# A Nanobody Against a WSC Domain-Containing Protein

A phenylalanine followed directly by a tyrosine, both on one strand, gives this site its character: two neighboring aromatic rings for a binder to cover. The target is the WSC domain-containing protein from *Owenia fusiformis*, and the binder is a nanobody. The structures and binding effects described here are all computed, and none has been measured.

Target sequence: MIPTPICLAIVFYLGCFKDRAHVAGARDMDGLGLPHGFQHQEMTIEICTNYCRTRGFKYAGVQWAYSCYCADKFGKYGNAAESACKMACKGNPNQDCGGDERNGIFLVR
Starting nanobody: QVKLEESGGGLVQAGGSLRLSCAASGRISSNYVIGWFRQTPGKERELVAAILWSGDITHYADSVKGRFTISRDNAKSTVYLQMNSLKPEDTAVYYCAAYLVLSTHKYWGPGTQVTVSS

Folding the sequences together gives this model.
Amino acid sequence: MIPTPICLAIVFYLGCFKDRAHVAGARDMDGLGLPHGFQHQEMTIEICTNYCRTRGFKYAGVQWAYSCYCADKFGKYGNAAESACKMACKGNPNQDCGGDERNGIFLVR
Amino acid sequence: QVKLEESGGGLVQAGGSLRLSCAASGRISSNYVIGWFRQTPGKERELVAAILWSGDITHYADSVKGRFTISRDNAKSTVYLQMNSLKPEDTAVYYCAAYLVLSTHKYWGPGTQVTVSS
């Protein structure tokens, strides 16, 4: 028998959250250990959330139109206004990919 | 369009309980999330709890885990927030929101005030 595991991504938005991009070790979501996260010039919410989910993280955060951060916790700097997370995703102008030092955070399971 | 209306808010003493209801009408499908958010004056709205319409997937803010429970009744198209062991810092306007998975755009209810006195 050849198993064909199909894992449906469960993704939903949790809010806009502050980040600190310019101090080493200060990222709100630092599970990847990458100072500028995973970057993709055609970033979409699907790309970021799938990236984090397949690596076993609980949360995905989009930032700055093309950056993606993964973590199992978030929120150390608190919520931000939703207007601060309205930067259009590079790969889909109808999606919001966070903002300057602002993570749009999704639950991924 | 989705239309939401909250009820069940009010004044309660610390340690007490309230149950909020969010009645949903319009087109709600299996790929919607219903969330409870709260806001105090001068602060941003924050997610309290969310539930996927079609399933048992839930999420809670750390500040309410173990005290609040989100649930749904599909027959009544209603989502509930059971709030137990209430604290003065739970005082806020509570908003119900509906949104598609992957979307950041929300349909909001008008809100209901919860006040927890010492």
């Amino acid at each position: 028998m050849i198993p064909t595991p199909i894992c449906l991504a469960i993704v939903f938005y949790l809010g806009c959250f502050k980040d600190r991009a310019h101090v080493a070790g200060a990222r709100d979501m630092d599970g990847l250990g990458l100072p500028h996260g995973f970057q993709h010039q055609e970033m979409t919410i699907e790309i970021c959330t799938n990236y984090c989910r397949t690596r076993g993280f609980k949360y995905a955060g989009v930032q700055w139109a093309y950056s993606c951060y993964c973590a199992d916790k978030f929120g150390k700097y608190g919520n931000a206004a939703e207007s601060a997370c309205k930067m259009a995703c590079k790969g889909n102008p109808n999606q919001d990919c966070g903002g300057d030092e602002r993570n749009g955070i999704f639950l991924v399971r | 369009q989705v239309k939401l209306e909250e009820s069940g808010g009010g004044l309660v003493q610390a340690g007490g309980s309230l149950r909020l209801s969010c009645a949903a009408s319009g087109r709600i499908s299996s790929n919607y999330v219903i969330g409870w958010f709260r806001q105090t004056p001068g602060k941003e709205r924050e997610l309290v709890a969310a539930i996927l319409w079609s399933g048992d997937i839930t999420h809670y803010a750390d500040s309410v885990k173990g005290r609040f429970t989100i649930s749904r009744d599909n027959a009544k198209s209603t989502v509930y927030l059971q709030m137990n062991s209430l604290k003065p810092e739970d005082t806020a306007v509570y908003y119900c929101a509906a949104y598609l998975v992957l979307s950041t755009h929300k349909y909001w209810g008008p809100g209901t005030q919860v006040t927890v006195s010492s």

Residues are numbered sequentially along each chain, not by an antibody scheme. The aromatic pair is F12 and Y13 of the target. Nonpolar I10, V11 and L14 share their strand, and charged E46, E82, K86 and D96 lie nearby. In the starting model, V33 (CDR1) and A50 (CDR2) of the binder packed on F12, while Y99, T104 and K106 (CDR3) gathered around Y13.

## 1. I57F/Y99F

After I57F in CDR2 and Y99F in CDR3, the binder was predicted to hold on to the target more loosely than the starting design did, so the start remained the best design so far. I57 had packed on target I10. Y99 had packed on target Y13, and its side chain had hydrogen-bonded to the backbone there. The mutant gave no reliable pose, so its new contacts are unknown. Phenylalanine cannot make a side-chain hydrogen bond, which may have contributed, but the two mutations were not separated.

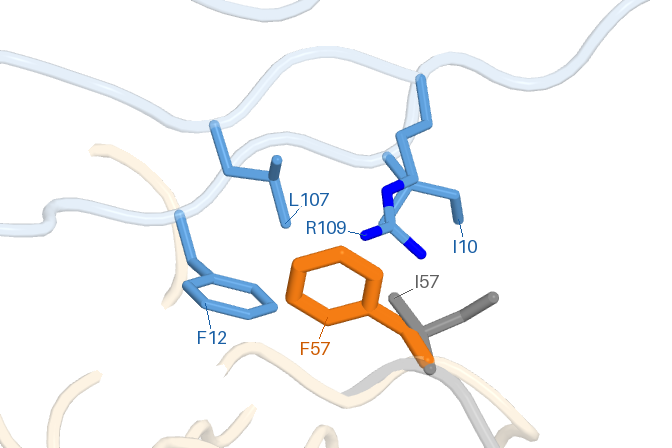
I57F, with the old side chain in gray, the new one in orange and target residues I10, F12, L107 and R109 in blue, the mutant being laid onto the earlier design's pose. Throughout, dashed lines are the polar contacts of just the one model drawn; the text follows the consensus of the predictions, so the two can differ.

## 2. G55S/V101A/K106R

G55S in CDR2, with V101A and K106R in CDR3, appeared beneficial to binding in the predictions, and this mutant became the best design so far. S55, like G55, had no steady target contact. V101 had only grazed V11, whereas A101 packed on F12 and paired backbone to backbone with Y13. R106 kept K106's packing on Y13 and added a salt bridge to E82. Elsewhere, L52 now reached F12 and T104 hydrogen-bonded to K86. Opposite charges plausibly helped at position 106, but the three mutations share the credit.

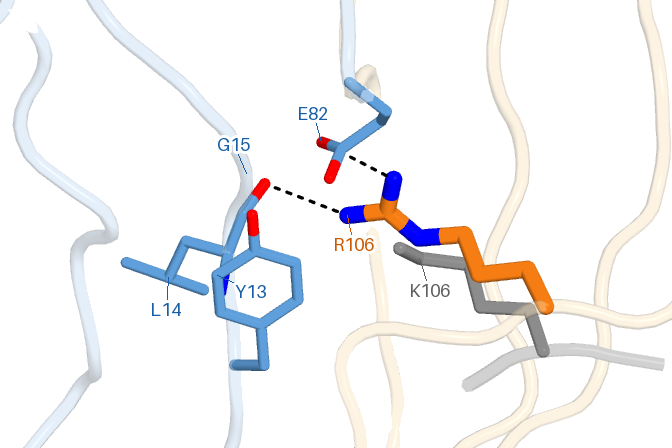
K106R beside target residues Y13, L14, G15 and E82.

## 3. A50Q/T58M/L102M

With A50Q and T58M in CDR2 and L102M in CDR3 introduced, the predicted affinity of the binder for the target fell sharply, and the mutant was dropped. A50 had packed on F12, T58 had lightly touched F12, L107 and R109, and L102 had packed on V11, E46 and F106. No dependable pose emerged to show what replaced these contacts. All three new side chains are larger or longer than the old ones or, at 102, more flexible, so a poorer fit is plausible; which mutation mattered most is unknown.

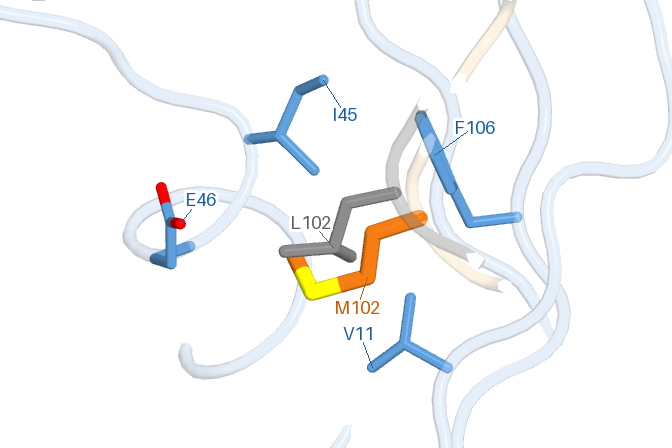
L102M beside target residues V11, I45, E46 and F106.

## 4. L102V

Here is the call for L102V, a single mutation in CDR3: predicted binding was down, and the best design so far stayed in place. L102 had packed on V11, E46 and F106; V102 kept only V11. The hydrogen bond between T104 and K86 also disappeared. Valine is nonpolar like leucine but shorter, so lost reach is a reasonable explanation. Because nothing else was changed, the predicted loss belongs to this mutation.

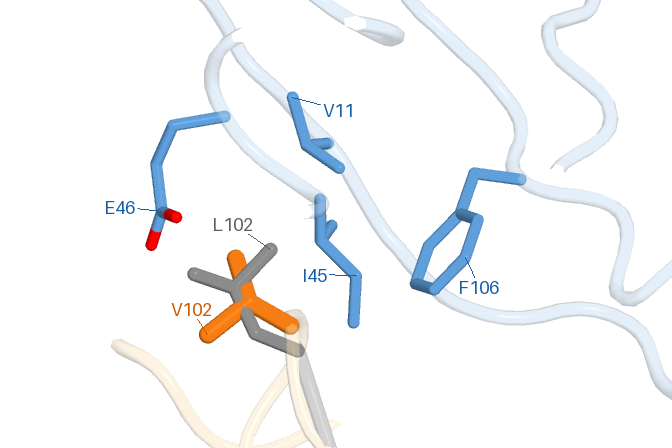
L102V beside target residues V11, I45, E46 and F106.

## 5. V33A/L52D

After V33A in CDR1 and L52D in CDR2, the binder was predicted to hold on to the target far more loosely than the best design so far, which was retained. V33 had packed on F12, and L52 on both I10 and F12. The mutant's pose was too uncertain to read. Aspartate would put a negative charge beside two nonpolar target residues, a likely penalty, although the smaller A33 may also have cost something.

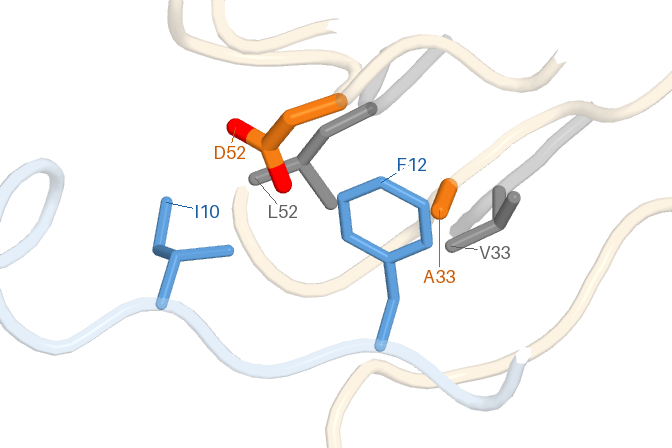
V33A and L52D beside target residues I10 and F12.

## 6. T58G/L102G/S103D

T58G in CDR2, together with L102G and S103D in CDR3, appeared severely detrimental to binding in the predictions, and the mutant was not carried forward. T58 had made light contact with F12, L107 and R109, S103 had brushed Y13, and L102 had packed on V11, E46 and F106. The new contacts could not be modelled with confidence. Glycine has no side chain with which to replace leucine's nonpolar packing, which probably hurt, but the other two mutations may have added to the loss.

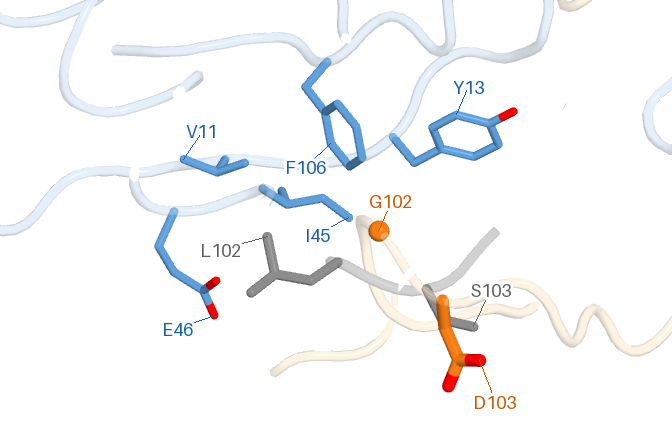
L102G and S103D beside target residues V11, Y13, I45, E46 and F106, with the mutant laid onto the earlier design's pose.

## 7. Y99W

With Y99W introduced in CDR3, the predicted affinity of the binder for the target rose, and the mutant became the best design so far. Y99 had packed on Y13 and hydrogen-bonded through its side chain to that residue's backbone. W99 did both as well. Tryptophan offers a larger aromatic surface, which may account for the gain, but the contacts are of the same kinds before and after and do not prove it. As a lone mutation, Y99W earns the predicted improvement.

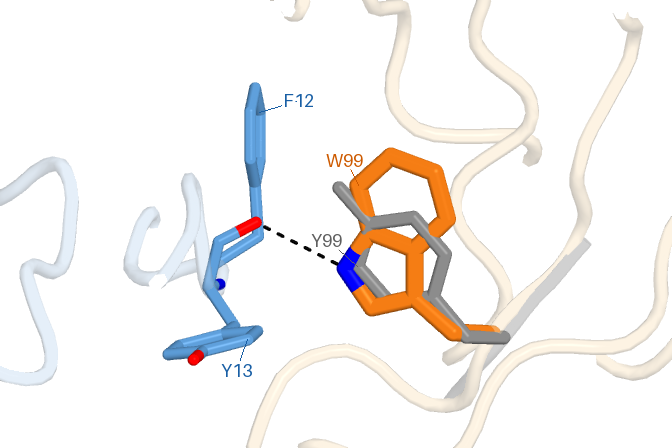
Y99W beside target residues F12 and Y13.

## 8. S29T

Here is the call for S29T in CDR1: predicted binding was flat, and the best design so far was kept. Neither S29 nor T29 made a steady contact with the target. The mutation adds one methyl group to a small polar side chain away from the interface, so little change is unsurprising.

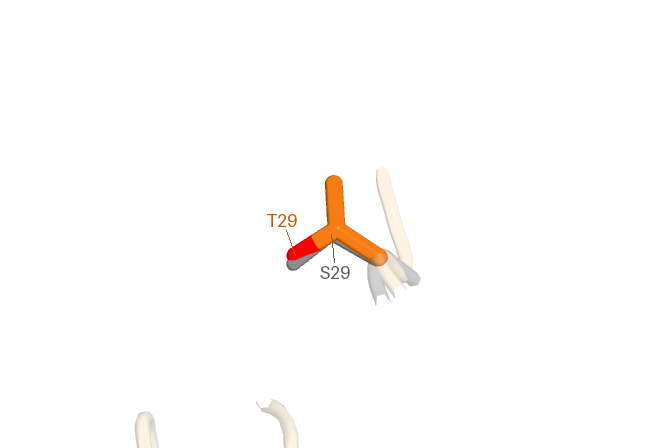
S29T, with no target residue close enough to be drawn.

## 9. L102H/R106N

After L102H and R106N, both in CDR3, the binder was predicted to hold on to the target more loosely than the best design so far, which stayed unchanged. L102 had packed on V11, E46 and F106; H102 packed on and hydrogen-bonded to E46 alone. R106 had packed on Y13, hydrogen-bonded to the backbone of L14 and formed a salt bridge with E82. N106 instead packed on F12 and hydrogen-bonded to the backbone of Y13. Asparagine has no charge to pair with E82, a plausible cost, but the whole pose also differed, so the effects cannot be divided.

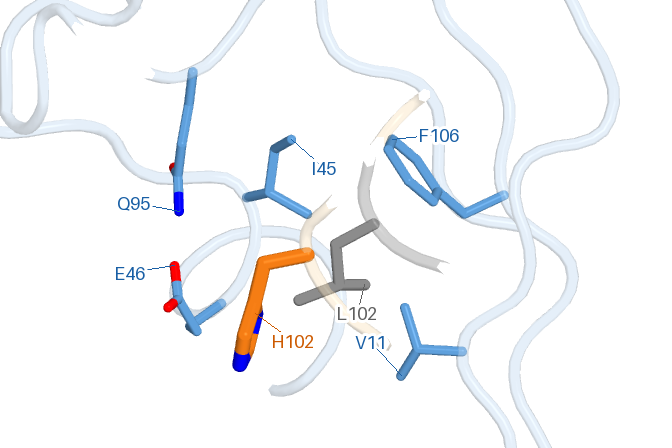
L102H beside target residues V11, I45, E46, Q95 and F106.

## 10. W99F

W99F in CDR3 appeared strongly detrimental to binding in the predictions, and W99 was retained. F99 still packed on Y13, but the side-chain hydrogen bond to the Y13 backbone was gone. L52 also lost F12, L102 lost F106, and T104 lost its hydrogen bond to K86. Phenylalanine keeps an aromatic ring without a polar group, so the missing hydrogen bond is a likely part of the cause. This was a single mutation, and the predicted drop is its own.

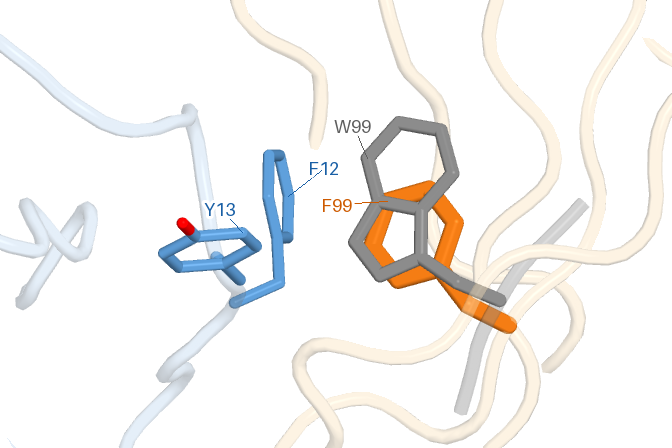
W99F beside target residues F12 and Y13.

## 11. V33L/W99V

With V33L in CDR1 and W99V in CDR3 introduced, the predicted affinity of the binder for the target fell steeply, leaving the best design so far in place. L33 packed on L14 as well as F12, but V99 kept only packing on Y13, without W99's hydrogen bond. The pose shifted: L47 gained F17 and a hydrogen bond from its backbone to N79, and L52 gained L107, while A50 and H59 lost F12 and I57 lost I10. Valine is neither aromatic nor able to hydrogen-bond through its side chain, which probably hurt, though V33L was not tested alone.

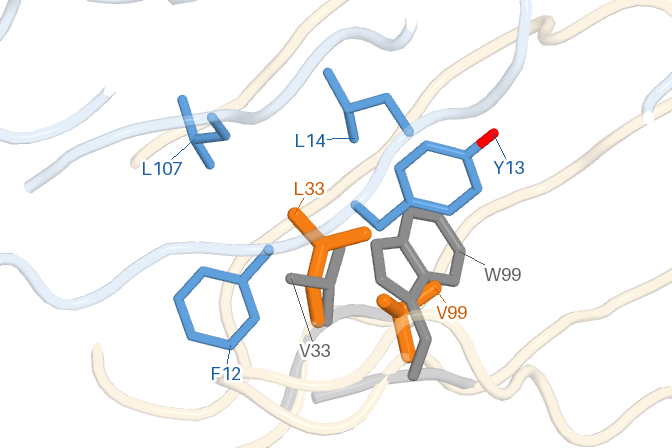
V33L and W99V beside target residues F12, Y13, L14 and L107, with the old binder laid onto the new pose.

## 12. L52S/I57V

Here is the call for L52S and I57V, both in CDR2: predicted binding was up, and this mutant became the best design so far. L52 had packed on F12, while S52 only skimmed I10 and F12. V57 kept I57's packing on I10 and R109. L102, in CDR3, gained packing on I45. Both new side chains are smaller, so relief of crowding is possible, but the contacts do not clearly explain the gain or show which mutation supplied it.

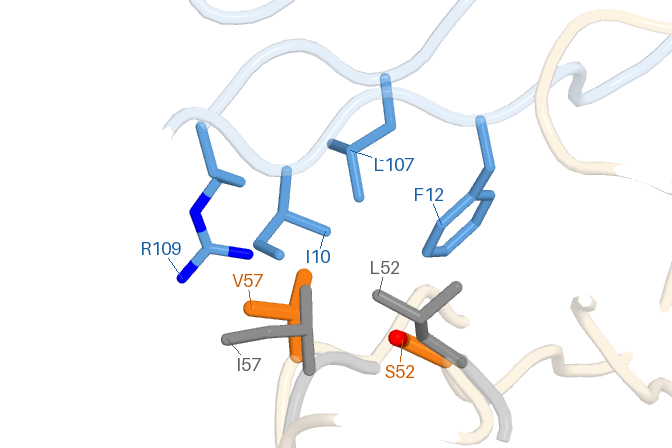
L52S and I57V beside target residues I10, F12, L107 and R109.

## 13. S103T/R106Y

After S103T and R106Y in CDR3, the binder was predicted to hold on to the target more loosely than the best design so far, which was kept. T103 brushed Y13 much as S103 had. Y106 packed on Y13 and E82 but lacked R106's salt bridge to E82 and hydrogen bond to the L14 backbone. New contacts appeared elsewhere: S30 and S52 hydrogen-bonded to the backbones of C7 and A9, and N31 packed on C7. Tyrosine's lack of positive charge may explain part of the loss, with S103T's share unresolved.

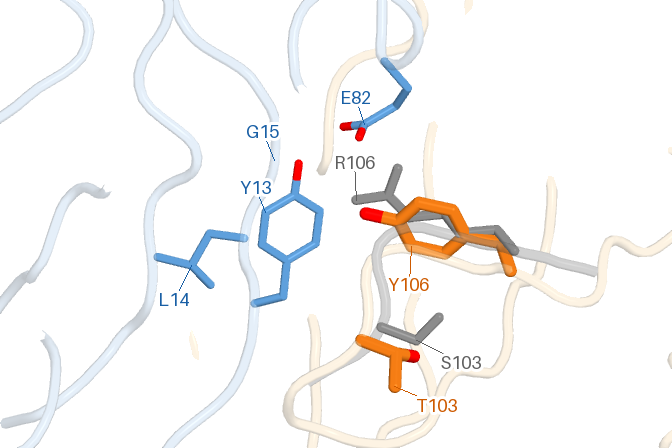
S103T and R106Y beside target residues Y13, L14, G15 and E82.

## 14. A50I/S52F/S55I

A50I, S52F and S55I, all in CDR2, appeared heavily detrimental to binding in the predictions, and the mutant was set aside. I50 packed on L14 in addition to A50's partner, F12. F52 packed firmly on F12, where S52 had made only light contact, and I55 kept S55's packing on I10. H59 gained L107 but lost F74, L102 lost I45, and T104 lost its hydrogen bond to K86. Three larger side chains may have crowded the loop, though no single one can be blamed.

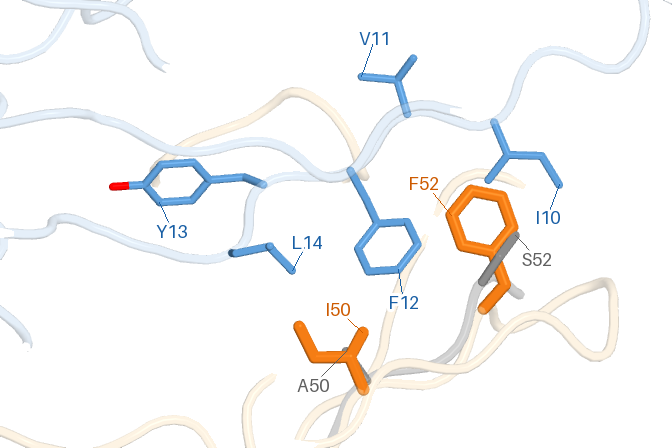
A50I and S52F beside target residues I10, V11, F12, Y13 and L14.

## 15. S55F/L102T/R106K

With S55F in CDR2 and L102T and R106K in CDR3 introduced, the predicted affinity of the binder for the target fell by a large margin, so the best design so far stood. F55 still packed on I10, and V57 gained F12. L102, however, had packed on V11, I45, E46 and F106, whereas T102 only grazed three of them and lost E46. K106 lightly touched Y13 and E82, without R106's salt bridge or hydrogen bond. Threonine is smaller and more polar than leucine, a plausible handicap, but the loss is shared among three mutations.

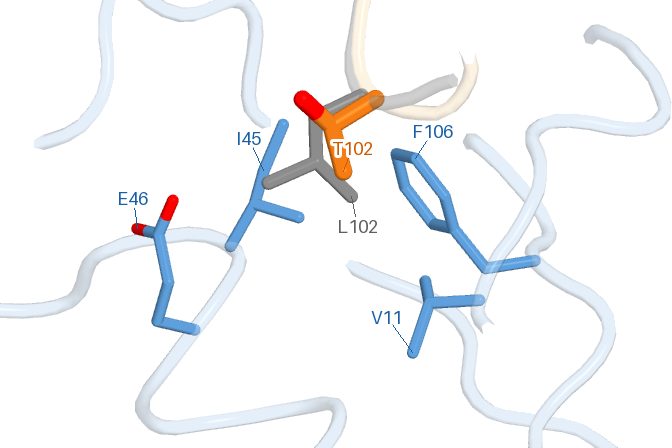
L102T beside target residues V11, I45, E46 and F106.

## 16. L102P/T104V/R106K

Here is the call for L102P, T104V and R106K, all in CDR3: predicted binding was far down, and none was carried forward. L102 had its nonpolar packing, T104 packed on Y13 and D96 and hydrogen-bonded to K86 and D96, and R106 joined Y13, L14 and E82. The mutant's own pose was unreliable. Valine's side chain cannot replace threonine's hydrogen bonds, one likely cost among several.

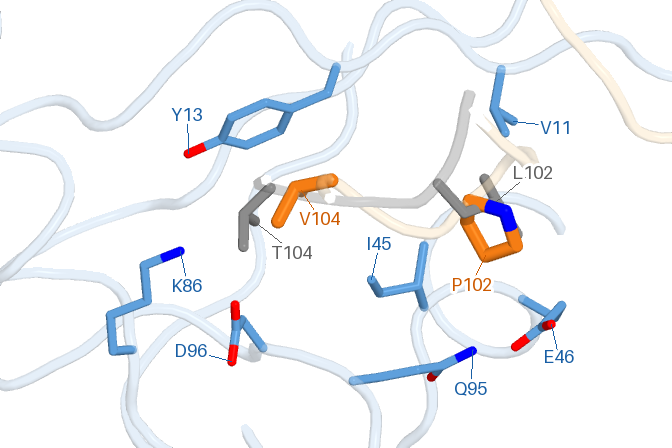
L102P and T104V beside target residues V11, Y13, I45, E46, K86, Q95 and D96.

## 17. A101L/S103D

After A101L and S103D in CDR3, the binder was predicted to hold on to the target more loosely than the best design so far, which again remained. L101 kept A101's packing on F12 and its backbone pairing with Y13, and D103 still only brushed Y13. The one recorded loss was T104's packing on D96. A new negative charge near acidic D96 could be unfavorable, but the contacts do not settle the matter.

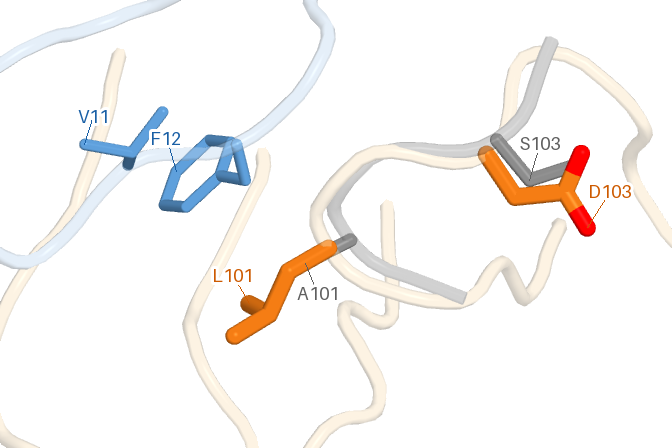
A101L and S103D beside target residues V11 and F12.

## The final design

The overall best was the L52S/I57V mutant, which also carried G55S, Y99W, V101A and K106R. It was predicted to bind far more tightly than the starting design.

Final nanobody: QVKLEESGGGLVQAGGSLRLSCAASGRISSNYVIGWFRQTPGKERELVAAISWSSDVTHYADSVKGRFTISRDNAKSTVYLQMNSLKPEDTAVYYCAAWLALSTHRYWGPGTQVTVSS

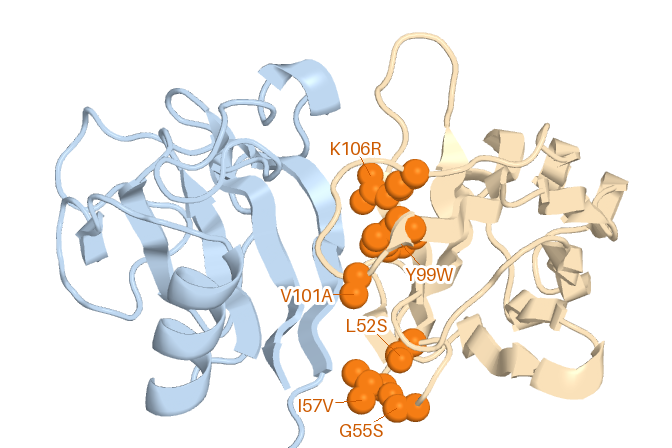
The whole final complex, with the target in pale blue, the binder in pale orange and the side chains that differ from the start as orange spheres.

## What this target wants from a binder

The predictions favor a CDR3 built around Y13. Position 99 has the clearest lesson: it wants an aromatic side chain that can also hydrogen-bond to the Y13 backbone. Tryptophan was preferred to tyrosine, and phenylalanine was much poorer than tryptophan. Position 102 wants leucine, which reaches V11, I45, E46 and F106. Valine alone weakened predicted binding, and every other replacement appeared in a losing combination.

Position 106 seems to want arginine, facing E82 and the L14 backbone. Asparagine, tyrosine and a return to lysine all came with losses, but always beside other mutations. T104, which bridges K86 and D96, is best left polar, on the evidence of one combined mutant. Small A101 is also a sensible choice beside F12, and there is no support for a negative charge at position 103.

In CDR2, the predictions favor modest side chains facing I10 and F12: alanine at 50, serine at 52 and 55, and valine at 57. Larger replacements at these positions, and a negative charge at 52, accompanied losses, though never in isolation. Valine at 33 likewise survived two combined tests. The broad advice is to cover the aromatic pair, match E82 with positive charge, and avoid bulk in CDR2.